The starting design is a 66-residue minibinder against a bacterial DUF924 domain-containing protein. It sits on the target mainly through helix 2, helped by the preceding loop and by helix 3. All structures and effects here come from computational prediction rather than measurement.

Target: MADSHPQARQVLDYWFTQLTPKDWFRKSDALDGQLRERFAARLEQALACELWEWRASVGGRLAEILLLDQFARNIHRDTPRAFSGDNLALALSQQAVTLGDLDCLPLAWQPFAIMPWMHSESLRIHEHAEQLFARPGLEHTLRYEHLHADIVRRFGRYPHRNAILGRESTPEEIAFLGQPGSSF

Starting binder: DDDDDDDEEDEREARKLPSAVNMLYYIKERYDKRVARNPGMSDAEKDRLFDRMLDRMLAAWEEAQQ

In silico complex, binder last:
């Protein structure tokens, strides 16, 4: 993504080149600290919609989505702020899809461009997300989207976020939260 | 034993996967199933299981990409 804004290239390089796949899925206080030190100021800019210049390129759009959707979850882990960028990330992802960005991204990067759809608590969004994840090479990611869509279909939200967001769980949600695979 | 058979099957399937992210979601799915089969696992045991599965399956996948 050589034509991306220089700061957006730093985000992409850090996430896809400097980190390993283990880092994406393993909780790590050290990683959270590194992301906070390096990118908290950029995340604040993204949340304030100050990074519009990044949206001129496929890589810049993905880098902004990563800040809002992924880095926020590391930097603000276990707080409501972890989810504060989700709606903006979803809107950017919707634009990226419309612009055809998925066809320009390496296979390994594609799920991150559409992850905001999986993170949505809107059933209507999930009804469209399944088609996006049905791309060749995303078969296991698609199965994971199906599982997430089923949770939203059942409860209208992700019950594992209730405590973090100060939302009272229903009895059915409490029972669900006791099951394996209830959070992610 | 049964754990070795599960590990070998998971690693064999991981080698076929077209991307690291698709493989990572496969690992999460397989981990959840193992935890569901073993409801008495402590949080520490679950963490060790996840780390072991991640290490082994990612290594198998990376080897297959050479």
């Amino acid at each position: 993504m050589a034509d991306s804004h220089p700061q957006a290239r730093q985000v992409l390089d850090y996430w896809f080149t400097q980190l390993t796949p283990k880092d994406w899925f393993r909780k790590s206080d050290a990683l959270d600290g590194q992301l906070r030190e390096r990118f908290a100021a950029r995340l604040e800019q993204a949340l304030a919609c100050e990074l519009w210049e990044w949206r001129a390129s496929v890589g810049g759009r993905l880098a902004e989505i990563l800040l809002l959707d992924q880095f926020a979850r590391n930097i603000h882990r276990d707080t409501p702020r972890a989810f504060s960028g989700d709606n903006l990330a979803l809107a950017l992802s919707q634009q990226a899809v419309t612009l055809g960005d998925l066809d320009c991204l390496p296979l390994a990067w594609q799920p991150f461009a559409i992850m905001p759809w999986m993170h949505s608590e809107s059933l209507r969004i999930h009804e469209h997300a399944e088609q996006l994840f049905a791309r060749p090479g995303l078969e296991h990611t698609l199965r994971y989207e199906h599982l997430h869509a089923d949770i939203v279909r059942r409860f209208g939200r992700y019950p594992h976020r209730n405590a973090i967001l100060g939302r009272e769980s229903t009895p059915e949600e409490i029972a669900f939260l006791g099951q394996p695979g209830s959070s992610f | 034993d049964d754990d070795d058979d599960d590990d070998e099957e998971d690693e064999r399937e991981a080698r076929k996967l077209p991307s690291a992210v698709n493989m990572l979601y496969y690992i999460k799915e397989r981990y959840d199933k193992r935890v569901a089969r073993n409801p008495g696992m402590s949080d520490a045991e679950k963490d060790r299981l996840f780390d072991r599965m991640l290490d082994r399956m990612l290594a198998a996948w990376e080897e297959a990409q050479q």

Early in helix 2, binder V21 and L24 cover a hydrophobic patch formed by target P21, W24, F25, P111 and F112, while binder N22 faces the target stretch from G137 to T141. Helix 3 brings acidic side chains up to target K22 and R26.

The first candidate combines N22->S, K28->G and D55->W. N22 hydrogen-bonds to the target backbone at G137 and E139 through T141, K28 lies against target Y144, and D55 forms salt bridges with target K22 and R26. With these mutations, predicted binding comes out weaker than for the starting design. No reliable pose emerges, and any of the three could be responsible.

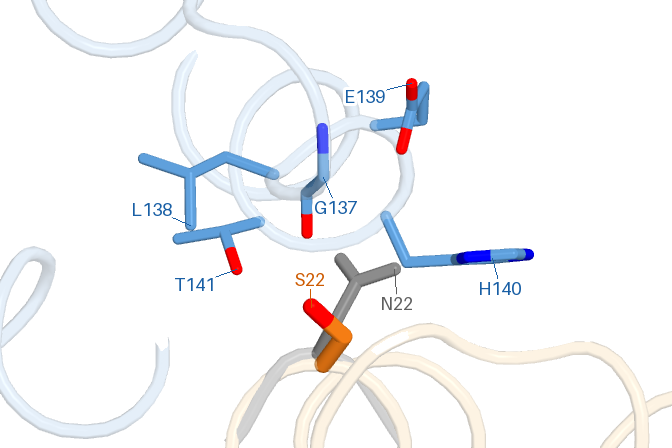
N22->S is overlaid on the earlier pose beside target G137 to T141, with the old side chain gray, the new one orange and target residues blue. These views use one predicted model apiece and draw its polar contacts as dashes; some don't hold up in repeat predictions, and the text doesn't count them.

Next come N22->Y, D32->F and A36->L. N22 has those same hydrogen bonds, D32 grazes target P180 and G181, and A36 rests on P180. Following these mutations, predicted binding is reduced. The binder cannot be placed with confidence; three larger side chains may simply crowd the interface.

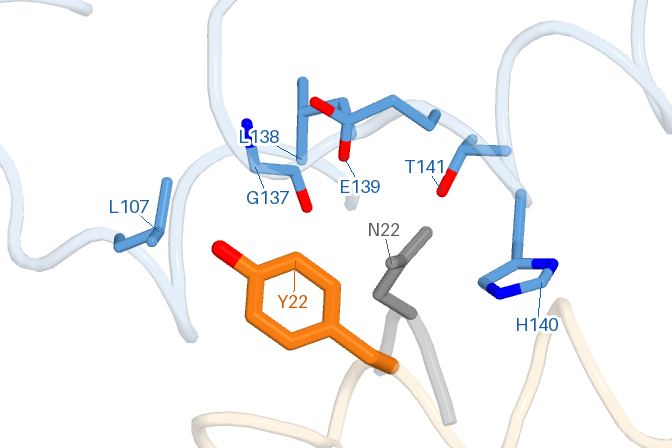
N22->Y is shown with target L107 and G137 to T141.

V21->A shortens a side chain nestled against target W24, P111 and F112. For binding to the target, it is predicted to be about neutral, so valine stays. Alanine touches target A108 instead, and binder N22 loses its backbone hydrogen bonds to target E139, H140 and T141. The contacts don't explain why this costs so little.

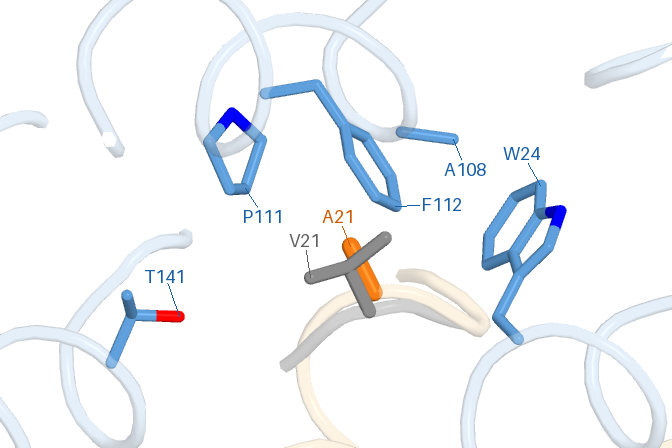
V21->A is shown among target W24, A108, P111 and F112.

Another candidate pairs L17->F with Y25->F. L17 leans on target H140, and Y25 on target F25, M115, T141 and Y144. Modelled binding under this pair is roughly preserved, and neither is adopted. The new ring at 17 still meets target H140, and the one at 25 keeps target M115, T141 and Y144, suggesting that the tyrosine hydroxyl is dispensable.

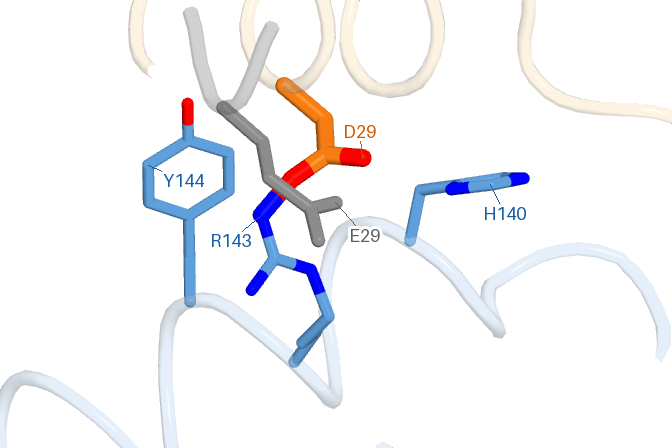
E29->D is shown with target H140, R143 and Y144.

That order needs one correction: between V21->A and the phenylalanine pair comes a candidate with S19->K and E29->D, also made on the starting design. S19 touches target L107 and A108, and E29 forms a salt bridge with target R143. The prediction for this pair: impaired binding to the target. There is no dependable pose, but lysine may fit poorly beside those nonpolar residues, or the shorter aspartate may struggle to reach the arginine.

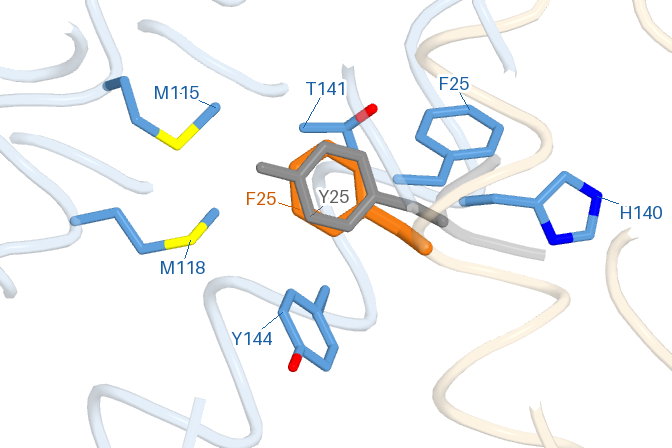
Y25->F, from the phenylalanine pair, is shown with target F25, M115, T141 and Y144.

Still on the starting design, V21->L, Y25->Q and L54->W arrive together. V21 and Y25 make the largely hydrophobic contacts just described, and L54 lies along target K22 and R26. With these mutations, computed binding comes out weaker than for the running best. The placement is uncertain. Extra bulk at 21 or 54, or a flexible amide at 25, could each be the cause.

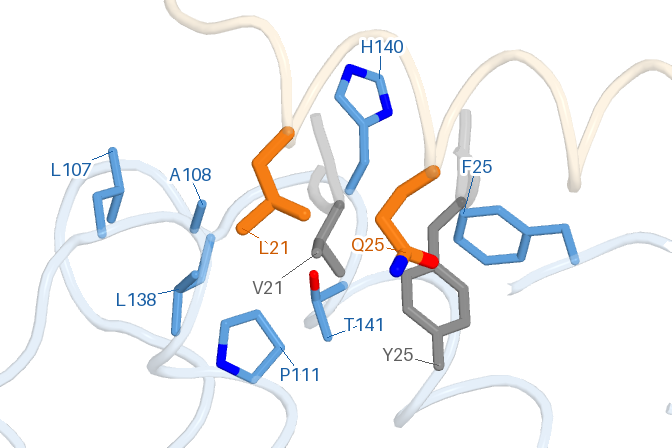
Y25->Q and V21->L are shown with target F25, P111, H140 and T141.

N22->H changes only the asparagine that bonds to the target backbone and to the T141 side chain. Following this mutation, predicted binding is reduced. No trustworthy pose results, but the effect belongs to position 22. Histidine can hydrogen-bond too, so its size and ring geometry are the likelier problem.

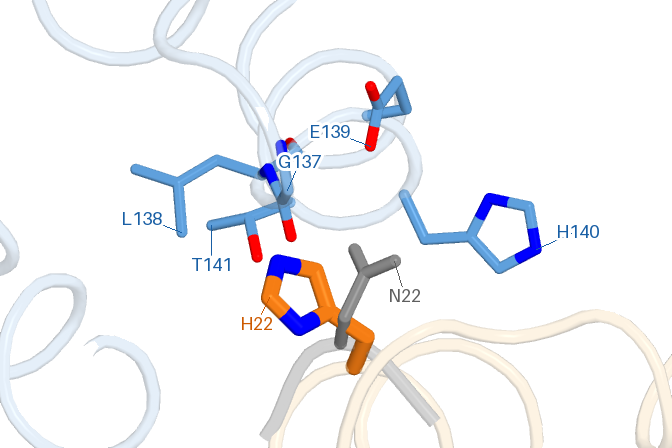
N22->H is shown beside target G137 to T141.

L17->M replaces the loop leucine resting on target H140. For binding to the target, it is predicted to be beneficial, and this becomes the running best. Methionine touches the same histidine, while binder P18 loses contact with target L107. A flexible, unbranched chain may settle better against the ring, though the contacts show no obvious gain.

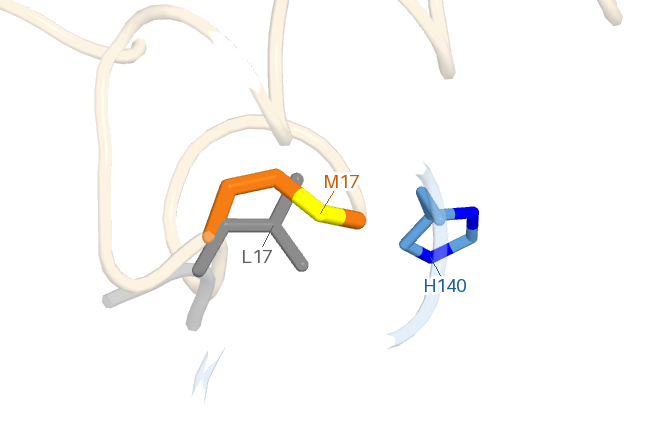
L17->M is shown next to target H140.

On that background come E29->K, F50->K and D55->E. E29 pairs with target R143, F50 brushes target F25, and D55 pairs with target K22 and R26. Expected binding under this set is impaired. Without a reliable pose the cause stays open, but replacing an acid with lysine opposite an arginine plausibly turns attraction into repulsion.

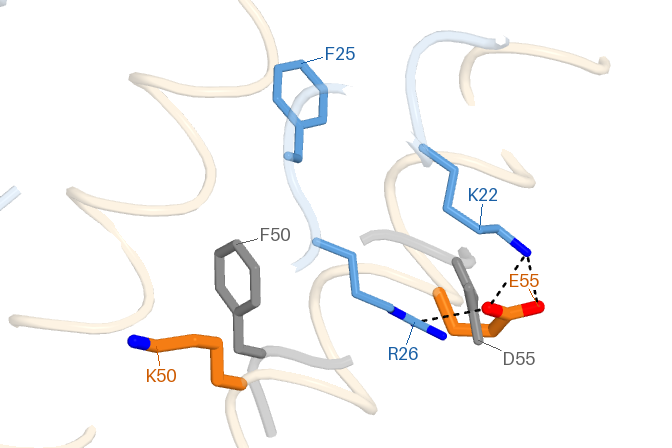
D55->E and F50->K are shown with target K22, F25 and R26.

P18->M swaps out a loop proline that touches target G137. The prediction for P18->M: improved binding to the target, so it is carried forward. Methionine reaches target L107 as well as G137, and binder N22 picks up hydrogen bonds to the target G137 backbone and to T141. Removing proline's constraint may let the start of helix 2 seat better.

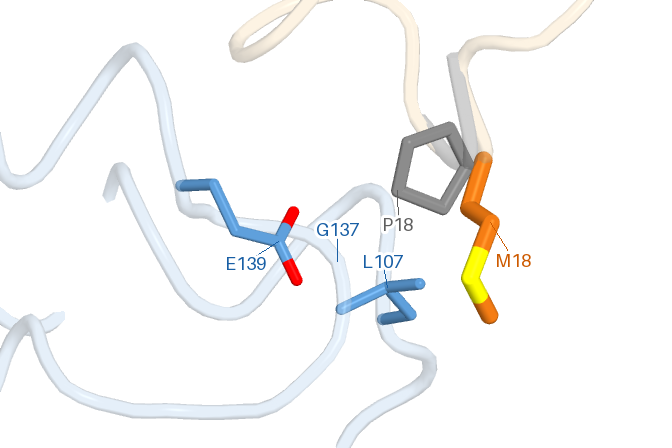
P18->M is shown with target L107, G137 and E139.

The next candidate carries L24->F, Y25->T and E62->L. In the running best, L24 contacts target P21 and F25, Y25 spreads across target F25, M115, M118, H140, T141 and Y144, and E62 skims target P21. With these mutations, predicted binding comes out stronger than for the running best, and all three are adopted.

T25 hydrogen-bonds to the backbone of target H140 and T141 and to the T141 side chain, while still touching Y144. Binder K28 gains a bond to the target S183 backbone. F24 keeps only target F25, L62 has no stable partner, and binder V21 loses target W24. Trading broad packing for short polar contacts at 25 is a plausible explanation, though it is not tested alone.

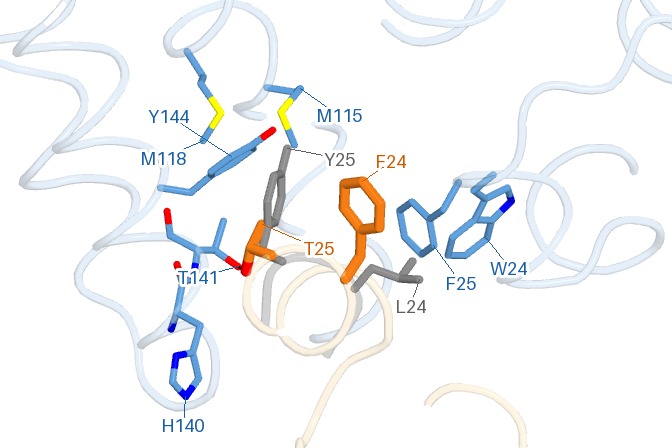
Y25->T and L24->F are shown with target W24, F25, H140, T141 and Y144.

Then come M18->A, N22->D and M23->V. M18 lies against target L107 and G137, N22 holds its hydrogen-bond network, and M23 has no lasting target contact. Following these mutations, modelled binding is enhanced, making this the running best.

D22 bonds to the backbone of target E139, H140 and T141 and to the T141 side chain. These residues begin a helix, where exposed backbone NH groups generally welcome a carboxylate, which may outweigh the nearby negative charge of E139. A18 hardly reaches the target, but binder S19 now bonds to the target G137 backbone, and binder D32 to that of target G181. Binder T25 loses its bond to the T141 side chain, and V23 stays off the interface. The credit cannot be assigned to one mutation.

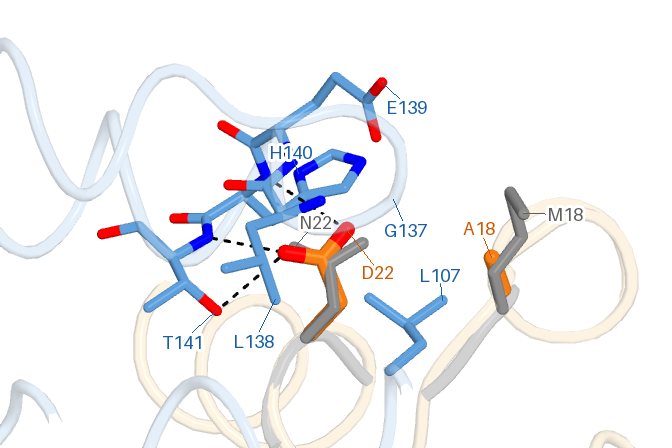
N22->D and M18->A are shown with target L107 and G137 to T141.

M17->L, D22->E and F24->L follow. M17 touches target H140, D22 caps the target helix, and F24 meets target F25. For binding to the target, the combination is predicted to be detrimental, and it is dropped. L17 still touches H140, E22 keeps the capping bonds, and L24 reaches target P21, W24 and F25. However, binder S19 and T25 lose their bonds to the target backbone. The longer glutamate may displace its neighbours, and M17->L also undoes an earlier gain.

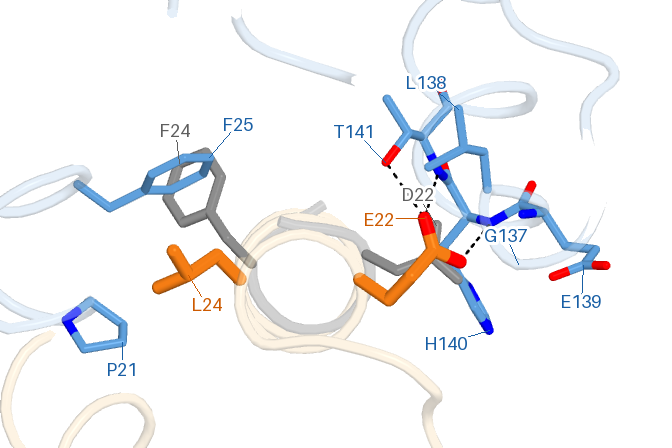
D22->E and F24->L are shown with target P21, F25 and G137 to T141.

Another candidate pairs F24->L with L62->E. F24 contacts only target F25, and L62 has no consistent partner. Predicted binding under this pair is improved, and both are kept. L24 spans target P21, W24 and F25, and binder V21 regains target W24. Binder D51 adds a salt bridge to target K22, while D55 loses its bridge to target R26. Leucine seems to suit the patch better, which points to the other mutations for the preceding loss, although E62 may also contribute here.

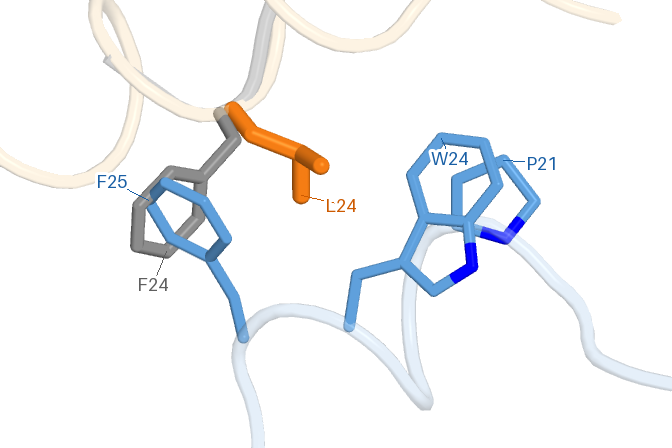
F24->L is shown against target P21, W24 and F25.

Next are A18->K, D22->L and L58->I. A18 grazes target L107 and G137, D22 makes the capping bonds, and L58 rests on target P21 and K22. The prediction for this set: greatly impaired binding to the target. No credible pose is found. Leucine's side chain cannot accept hydrogen bonds, making D22->L the leading suspect, though the others may share the blame.

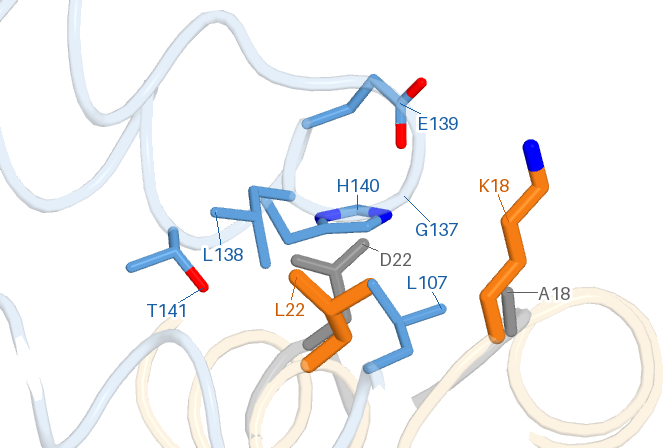
D22->L and A18->K are shown with target L107 and G137 to T141.

The best design overall is the one produced by F24->L and L62->E. It differs from the start by L17->M, P18->A, N22->D, M23->V and Y25->T, and has a confidently modelled interface and far better predicted binding.

Final binder: DDDDDDDEEDEREARKMASAVDVLTYIKERYDKRVARNPGMSDAEKDRLFDRMLDRMLAAWEEAQQ

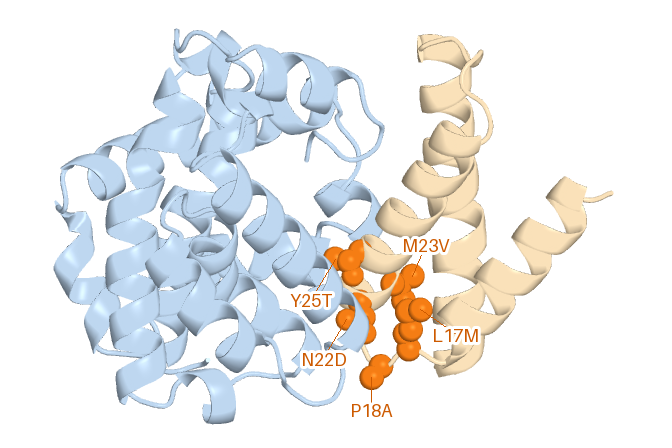
The final complex is shown with the target pale blue, the binder pale orange and side chains that differ from the start as orange spheres.

For this target, the predictions favor a short hydrogen-bond acceptor at binder position 22, facing the backbone of target E139 to T141. The best design uses aspartate, and every candidate with serine, tyrosine, histidine, glutamate or leucine there fares worse, though only histidine is tested alone. Around it, they favor methionine at 17 against target H140, methionine or alanine in place of proline at 18, and small hydroxyl side chains at 19 and 25 that reach the target backbone.

The favored design also keeps modest aliphatic residues, V21 and L24, on the patch around target W24. Its acids at 29, 51 and 55 face target R143, K22 and R26, L54 and L58 lie along target K22, and K28 and D32 bond to the backbone of the target's tail. The combined mutations suggest, less firmly, avoiding extra bulk at positions 21 and 54 and positive charge opposite the target's basic residues.